# Reading a nanobody interface with a DUF177 protein

The target is a DUF177 domain-containing protein from the Terrabacteria group, possibly a single domain of it: MKIDLRKLYSLASVDVDGVITFPEERLKSAGIIRLEDVNVHGKAIINYEDEIELDLDLSGKMYLPCAISLEEVEVPFATKIEEIIGENNINNNFYLDLSDILWENIVLEIPIKVVKEGVQLETSSGKGWSVEEN

The starting nanobody is: QVQLQESGGGLVQAGGSLRLSCAVSGIIFSSAYFYWYRQAPGKQRELVAIITIKSLELYADSAKGRFTISRDNTKNTVYLQMDNLKPEDTAVYYCNAVQRGLSYWGQGTQVTVSS

Folding the sequences together gives this model.
């Protein structure tokens, strides 16, 4: 997902809307079986210090292995991205690529552990899926 | 009113250098974004370089490593230094200023690179 820097610097604001996908290699390294319906909605603006500010809503579904059975568990996520983009991240042919920033924020939404409804080793949650803290 | 005047174009042999200048008046120079575009005969106008208010420089792939955009706020002038020129760089080069969503254009300067 890319922002046209020519438009952004001209208009001081651009809308960011779309669906994004990621390479299988990233999913595998993060322990994600698959991602679906990853949607981005929001804006990029230029502030008085000539910096790019992102105000984005990111949502989707990640599919993770059950901690006990390894069966697929659907884990919906939704988060907000409020970030200032450093000059070091501005490169390439008059566009800003959001892929890495979006990916980093998806990784932050990965629960430590998930368990599929009805699957348990001893006494654990018995409804849908559950997330356990570290 | 707002005037952008390009200069420094001309005929040069391949491998040579030219420095384009864009003299600007009628706007607050230090708070404008500047762009260099070029247009070869029969081709669409293409963006070559951008320089921001804080002098961040962005380049097309075809220009990286050979062209340098710069600005001098004391002289109200934008520059495009073009090195290692190639015949495919032959075009009319246009200076473009953008301030608060308004766009202003110069008349262009011809650059011709012979083999």
């Amino acid at each position: 997902m890319k922002i046209d820097l020519r438009k952004l610097y001209s208009l001081a604001s651009v809308d960011v809307d779309g669906v994004i996908t990621f390479p299988e290699e990233r999913l595998k390294s993060a322990g994600i079986i698959r991602l679906e319906d990853v949607n981005v909605h929001g804006k990029a603006i230029i502030n008085y210090e000539d910096e790019i500010e992102l105000d984005l809503d990111l949502s989707g579904k990640m599919y993770l292995p059950c901690a006990i059975s390894l069966e697929e568990v659907e884990v919906p996520f939704a988060t907000k991205i409020e970030e200032i983009i450093g000059e070091n991240n501005i490169n390439n042919n008059f566009y800003l690529d959001l892929s890495d920033i979006l990916w980093e924020n998806i990784v932050l939404e990965i629960p430590i552990k998930v368990v599929k409804e009805g699957v348990q080793l001893e006494t654990s949650s018995g409804k849908g899926w559950s997330v356990e803290e570290n | 009113q707002v005037q952008l005047q390009e200069s420094g174009g001309g005929l040069v042999q391949a491998g040579g250098s030219l420095r384009l200048s864009c003299a600007v008046s009628g706007i607050i120079f230090s708070s404008a974004y500047f762009y260099w575009y070029r247009q070869a005969p029969g081709k669409q106008r293409e963006l070559v370089a951008i320089i921001t208010i804080k002098s961040l420089e962005l380049y097309a792939d075809s220009a990286k490593g050979r062209f340098t955009i710069s600005r001098d706020n004391t002289k109200n002038t934008v520059y495009l230094q073009m090195d290692n020129l190639k015949p495919e760089d032959t075009a009319v080069y246009y200076c473009n200023a953008v301030q608060r969503g308004l766009s202003y254009w110069g008349q262009g300067t011809q650059v011709t690179v012979s083999s």

The target site includes helical residues L5, R6, Y9, S10 and E87, strand residues I46, N47 and D50, and loop residues Y48, E49, I90, N93 and F94. Numbering is sequential along each chain, with no antibody scheme applied. All structures and binding outcomes here come from computation, and none is measured.

Substitutions are always in the nanobody. Each variant is built on and compared with the parent sequence, the best design up to that point.

## 1. I50V + T52F

In CDR2, I50 rests against target R6 and F94, and T52 against target Y9. Predicted affinity decreases sharply, and the complex cannot be modelled reliably. Valine may leave a gap or phenylalanine may crowd the site.

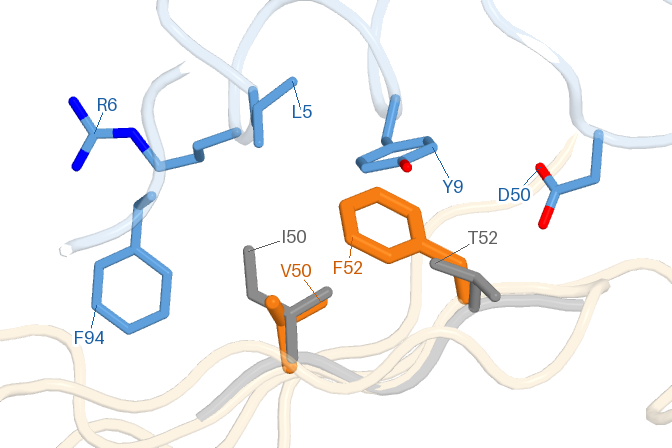
I50V + T52F overlaid on the parent's pose near target R6, Y9 and F94, with old side chains gray, new ones orange and target residues blue. Only one of the repeated predictions is pictured each time, with dashes for its possible hydrogen bonds; a bond that most other predictions lack is treated as absent in the text.

## 2. Y33I + Y35A

In CDR1, Y33 contacts target Y9 and hydrogen-bonds to target D50. Y35 lies against target R6, hydrogen-bonding to its backbone and to target S10. This is a much poorer predicted binder, with no dependable pose. Removing both rings and their hydroxyls probably strips away too much interface.

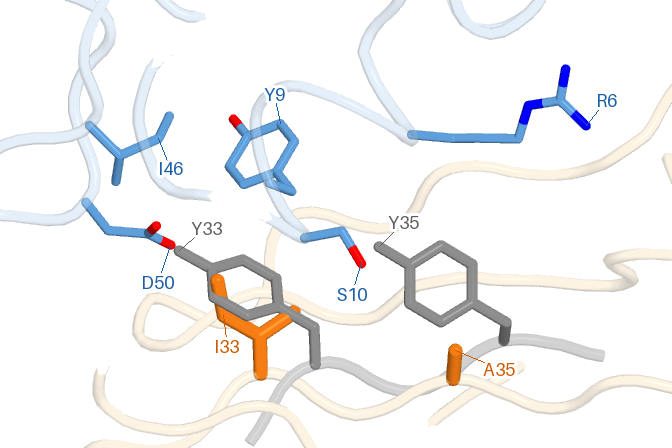
Y33I + Y35A beside target R6, Y9, S10 and D50.

## 3. Y33F + L58V

Y33F removes the hydroxyl that bonds to target D50, while L58V shortens a CDR2 side chain touching target L5 and F94. Predicted affinity falls steeply, and the nanobody's placement becomes uncertain. Either the missing hydrogen bond or looser packing could be responsible.

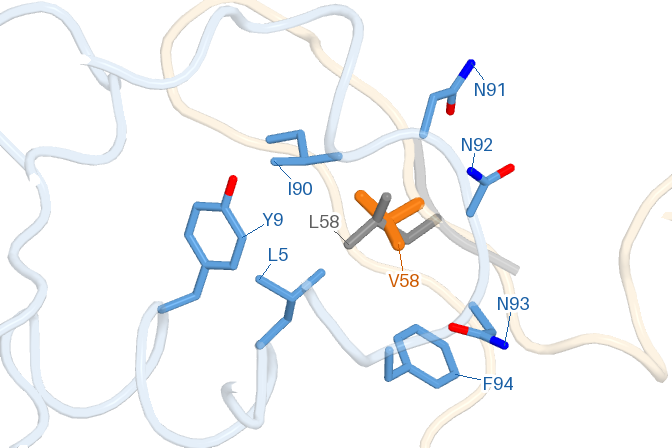
L58V near target L5, Y9 and F94.

## 4. Y33F + I50V

The same hydroxyl is removed, this time along with a methyl group from I50, which meets target R6 and F94. The result is a far poorer predicted binder without a credible pose. Both variants containing I50V fare badly, though neither isolates it.

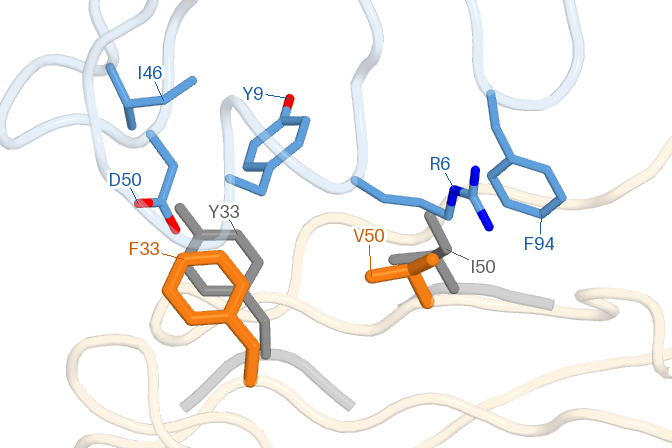
Y33F + I50V among target R6, Y9, D50 and F94.

## 5. I53R + K54G

In CDR2, I53 only grazes target D50. K54 contacts target E49 and D50 and hydrogen-bonds to the E49 backbone. Predicted affinity is essentially unchanged.

R53 forms a salt bridge with target D50, and nanobody T52 gains a hydrogen bond to target E87, but G54 retains almost none of lysine's contacts. A gain and a loss may be cancelling.

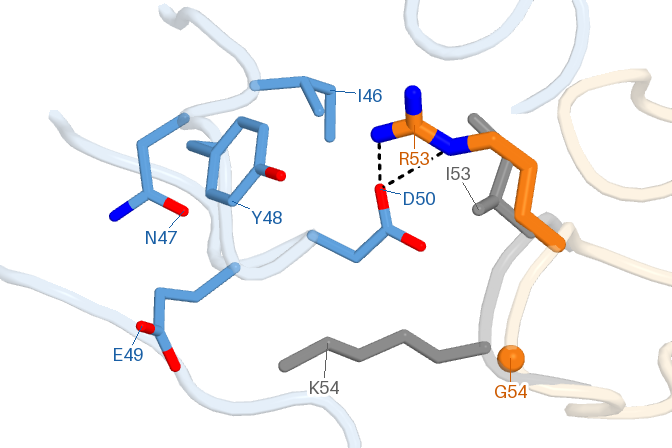
I53R + K54G beside target N47, E49 and D50.

## 6. I53R

Now I53, with its faint contact to target D50, changes alone. Predicted affinity increases, and this variant becomes the parent sequence.

R53 lies along target D50, forms a salt bridge with it and hydrogen-bonds to the target N47 backbone. The bond from nanobody T52 to target E87 appears again. Arginine's reach and positive charge seem well suited to this acidic patch, and comparison with variant 5 suggests that K54 is worth keeping.

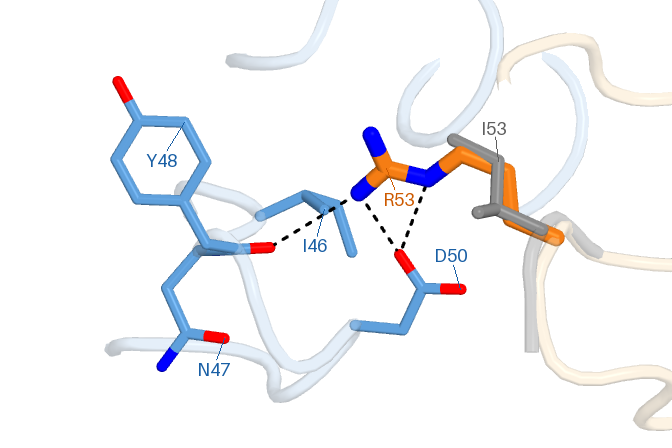
I53R beside target N47 and D50.

## 7. R53E

This substitution reverses the charge of the residue that engages target D50 and N47. Predicted affinity drops heavily, and no trustworthy pose emerges. Repulsion between the new glutamate and target D50 is the likely cause.

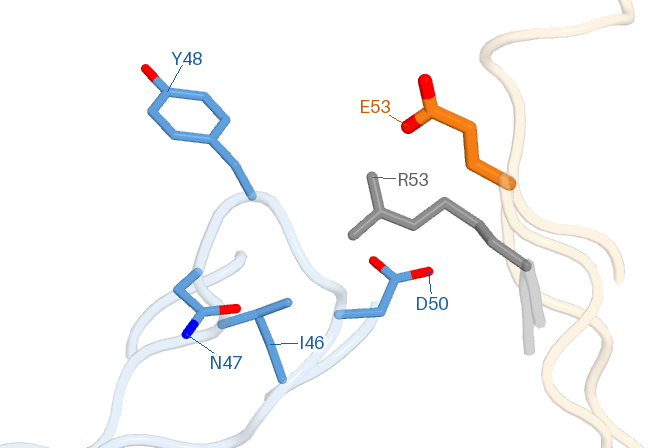
R53E near target N47 and D50.

## 8. S31G + R100L

Neither S31 in CDR1 nor R100 in CDR3 touches the target consistently. The variant is about as good a predicted binder as the parent sequence, which stays. Both new residues also lack stable contacts, which probably explains the indifference.

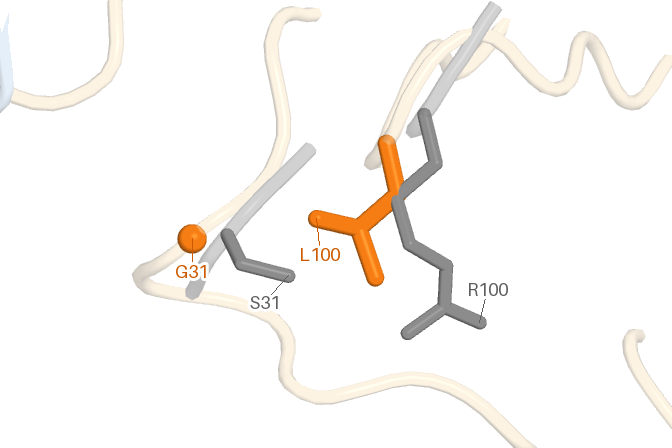
S31G + R100L, with no target residue close enough to be drawn.

## 9. R53I + Q99L

R53 gives up its bonds to target D50 and N47 by reverting to isoleucine, and Q99 in CDR3, which has no persistent contact, becomes leucine. Predicted affinity decreases greatly.

I53 merely brushes target D50, and L99 adds no contact. Nanobody I50 loses target R6, T52 loses its bond to target E87, and L58 replaces L56 against target I90. Losing arginine probably explains much of the decline, though Q99L may contribute.

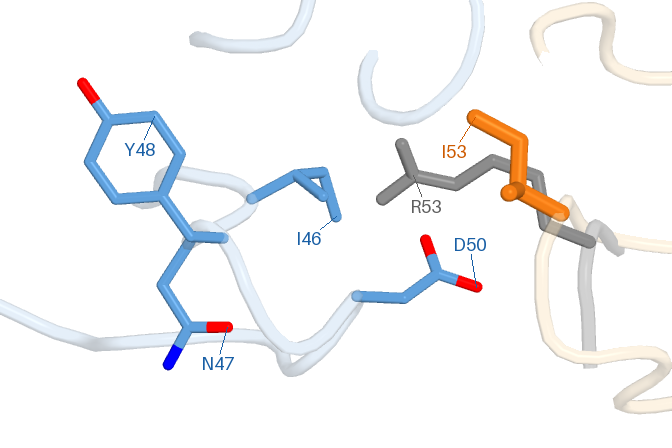
R53I near target N47 and D50.

## 10. Y33F + E57P

Y33 contacts target Y9 and D50 and hydrogen-bonds to the latter, while E57 in CDR2 has no regular partner. The pair gives a better predicted binder, and both substitutions enter the parent sequence.

F33 keeps the ring contacts without the hydrogen bond. Nanobody I50 and L58 now reach target Y9, although L58 leaves target L5. P57 makes no lasting contact, but it might stiffen CDR2 or help by removing a negative charge near an acidic surface. Since Y33F is tolerated here, I50V and L58V become likelier culprits in variants 3 and 4, although the background differs.

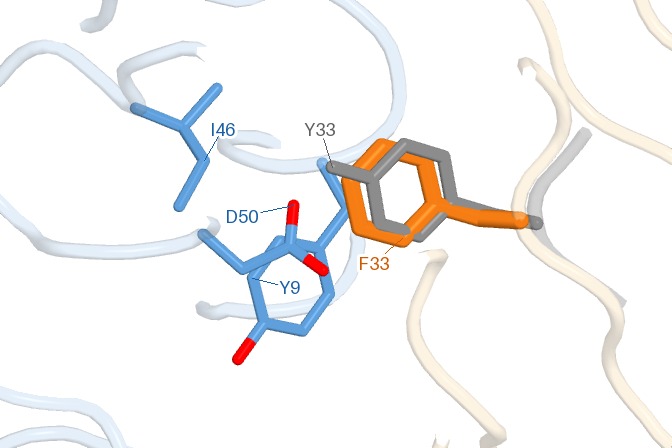
Y33F beside target Y9 and D50.

## 11. F33Y + R100T

F33, against target Y9 and D50, regains its hydroxyl, and R100, which lacks a stable contact, becomes threonine. Predicted affinity holds about level, so the parent sequence stays.

Y33 bonds to target D50 again, nanobody L58 recovers target L5, and T100 skims target S10. The hydroxyl seems to matter little, hinting that E57P contributes to the gain in variant 10.

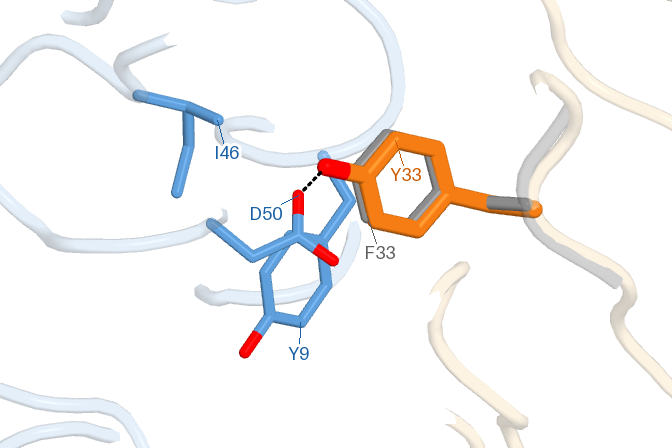
F33Y beside target Y9 and D50.

## 12. R53L + L58V

R53 bonds to target D50 and N47, and L58 sits against target Y9 and F94. Replacing both gives a much poorer predicted binder whose pose is unresolved. Leucine cannot form the salt bridge, and valine may fall short of the aromatic rings.

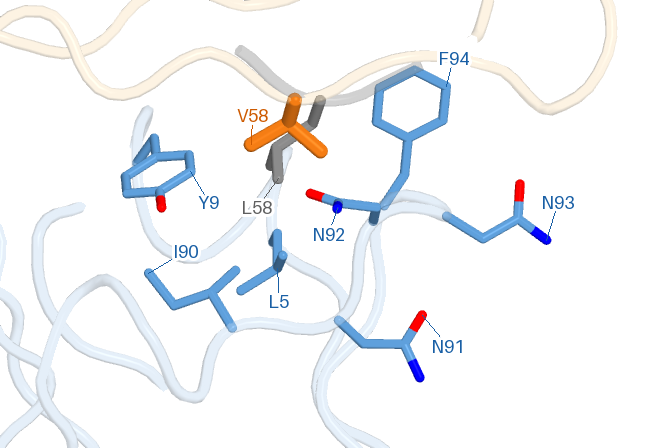
L58V near target Y9 and F94.

## 13. Y35R + Y59H

Y35 lies against target R6 and bonds to its backbone, whereas Y59 in CDR2 only lightly touches target N93 and F94. There is a large decrease in predicted affinity, with no reliable model of the complex. Placing arginine beside target R6 plausibly causes repulsion, but Y59H cannot be cleared.

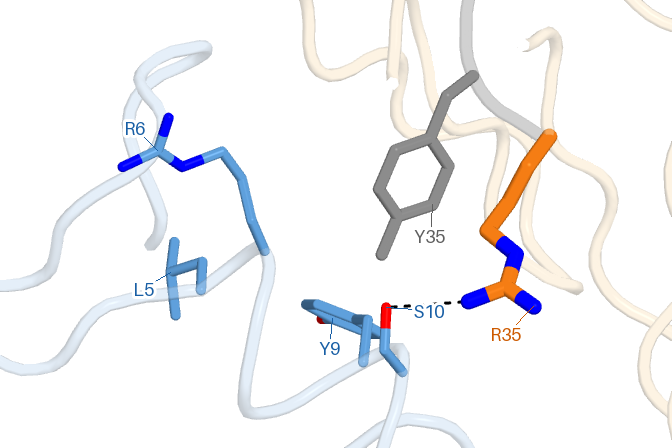
Y35R near target R6, Y9 and S10.

## 14. F33H

The ring contacting target Y9 and D50 becomes smaller and more polar. This alone makes a far poorer predicted binder, and the pose is no longer well defined. Histidine probably cannot supply the hydrophobic face that phenylalanine and tyrosine share.

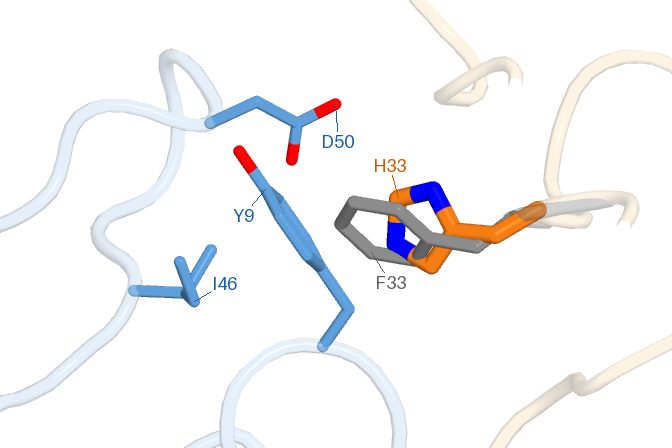
F33H near target Y9 and D50.

## 15. F33Y + R53P

F33, beside target Y9 and D50, returns to tyrosine, and proline replaces R53, the partner of target D50 and N47. Predicted affinity decreases substantially.

Y33 hydrogen-bonds to target D50. P53 touches that residue too, but has neither a charge nor a backbone NH with which to bond. Nanobody T52 loses its hydrogen bond to target D50, and K54 trades its packing and salt bridge with target E49 for a bond to that residue's backbone. Because F33Y is tolerated in variant 11, proline is the likelier cause.

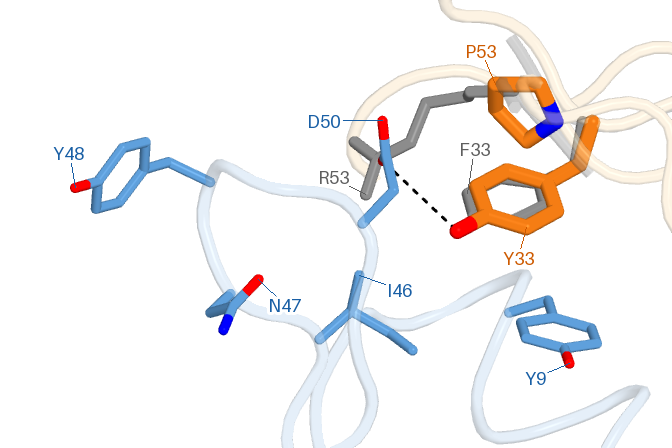
F33Y + R53P beside target Y9, N47 and D50.

## 16. F33W + G101S

The ring against target Y9 and D50 grows, and G101 in CDR3, in marginal contact with target S10, gains a side chain. Predicted affinity is much lower, and no convincing pose is found. Tryptophan may be too bulky, or the loop may need glycine's flexibility.

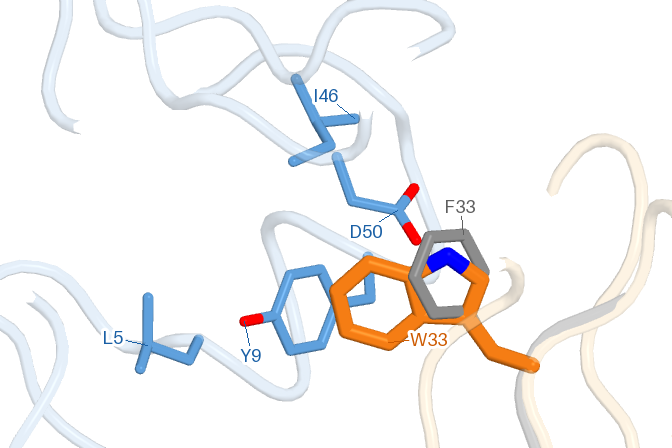
F33W overlaid on the parent's pose near target Y9 and D50.

## 17. L56F + S103H

L56 in CDR2 contacts target E87 and I90, while S103 in CDR3 has no consistent partner. The variant is a better predicted binder, and both substitutions are kept.

F56 meets the same target residues, perhaps covering them more fully, and H103 adds a hydrogen bond to target S10. Either or both could account for the increase.

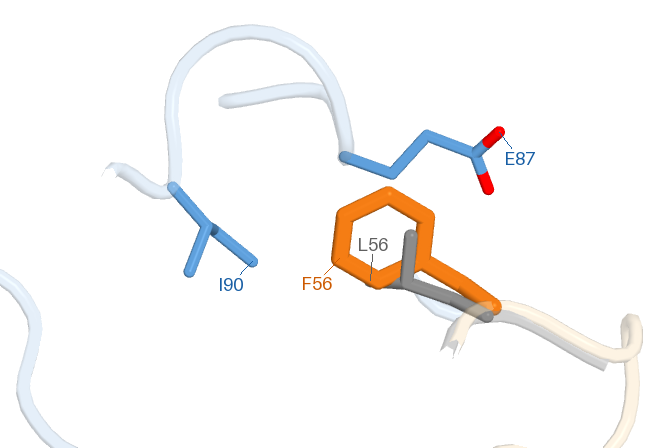
L56F beside target E87 and I90.

## What this target wants from a binder

The best design overall is variant 17, which carries Y33F + I53R + L56F + E57P + S103H. It is a far better predicted binder than the starting nanobody, with a confidently modelled interface.

Its sequence is: QVQLQESGGGLVQAGGSLRLSCAVSGIIFSSAFFYWYRQAPGKQRELVAIITRKSFPLYADSAKGRFTISRDNTKNTVYLQMDNLKPEDTAVYYCNAVQRGLHYWGQGTQVTVSS

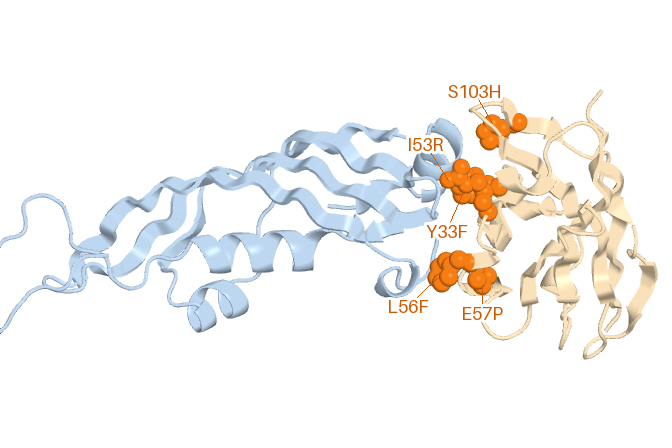
The final complex, with the target pale blue, the nanobody pale orange and side chains that differ from the start shown as orange spheres.

The predictions favor positive charge facing target E49 and D50. Nanobody R53 has the clearest support, with K54 and the hydrogen-bonding T52 alongside it.

Against target R6, Y9 and F94, they favor aromatic and hydrophobic side chains: phenylalanine or tyrosine at nanobody position 33, tyrosine at 35, and full-length I50 and L58. Framework residues L47 and A60 also meet this surface but are never varied.

Nanobody F56 against target E87 and I90, H103 bonding to target S10, and P57 all belong to favored pairs, so their individual value is uncertain. V98 and the G101 backbone also engage target S10, while positions 31 and 100 appear tolerant.

The predictions argue most directly against glutamate at nanobody position 53 and histidine at 33. Evidence from paired substitutions also discourages nonpolar residues at 53, valine at 50 or 58, replacing Y35, and bulkier residues such as F52 or W33.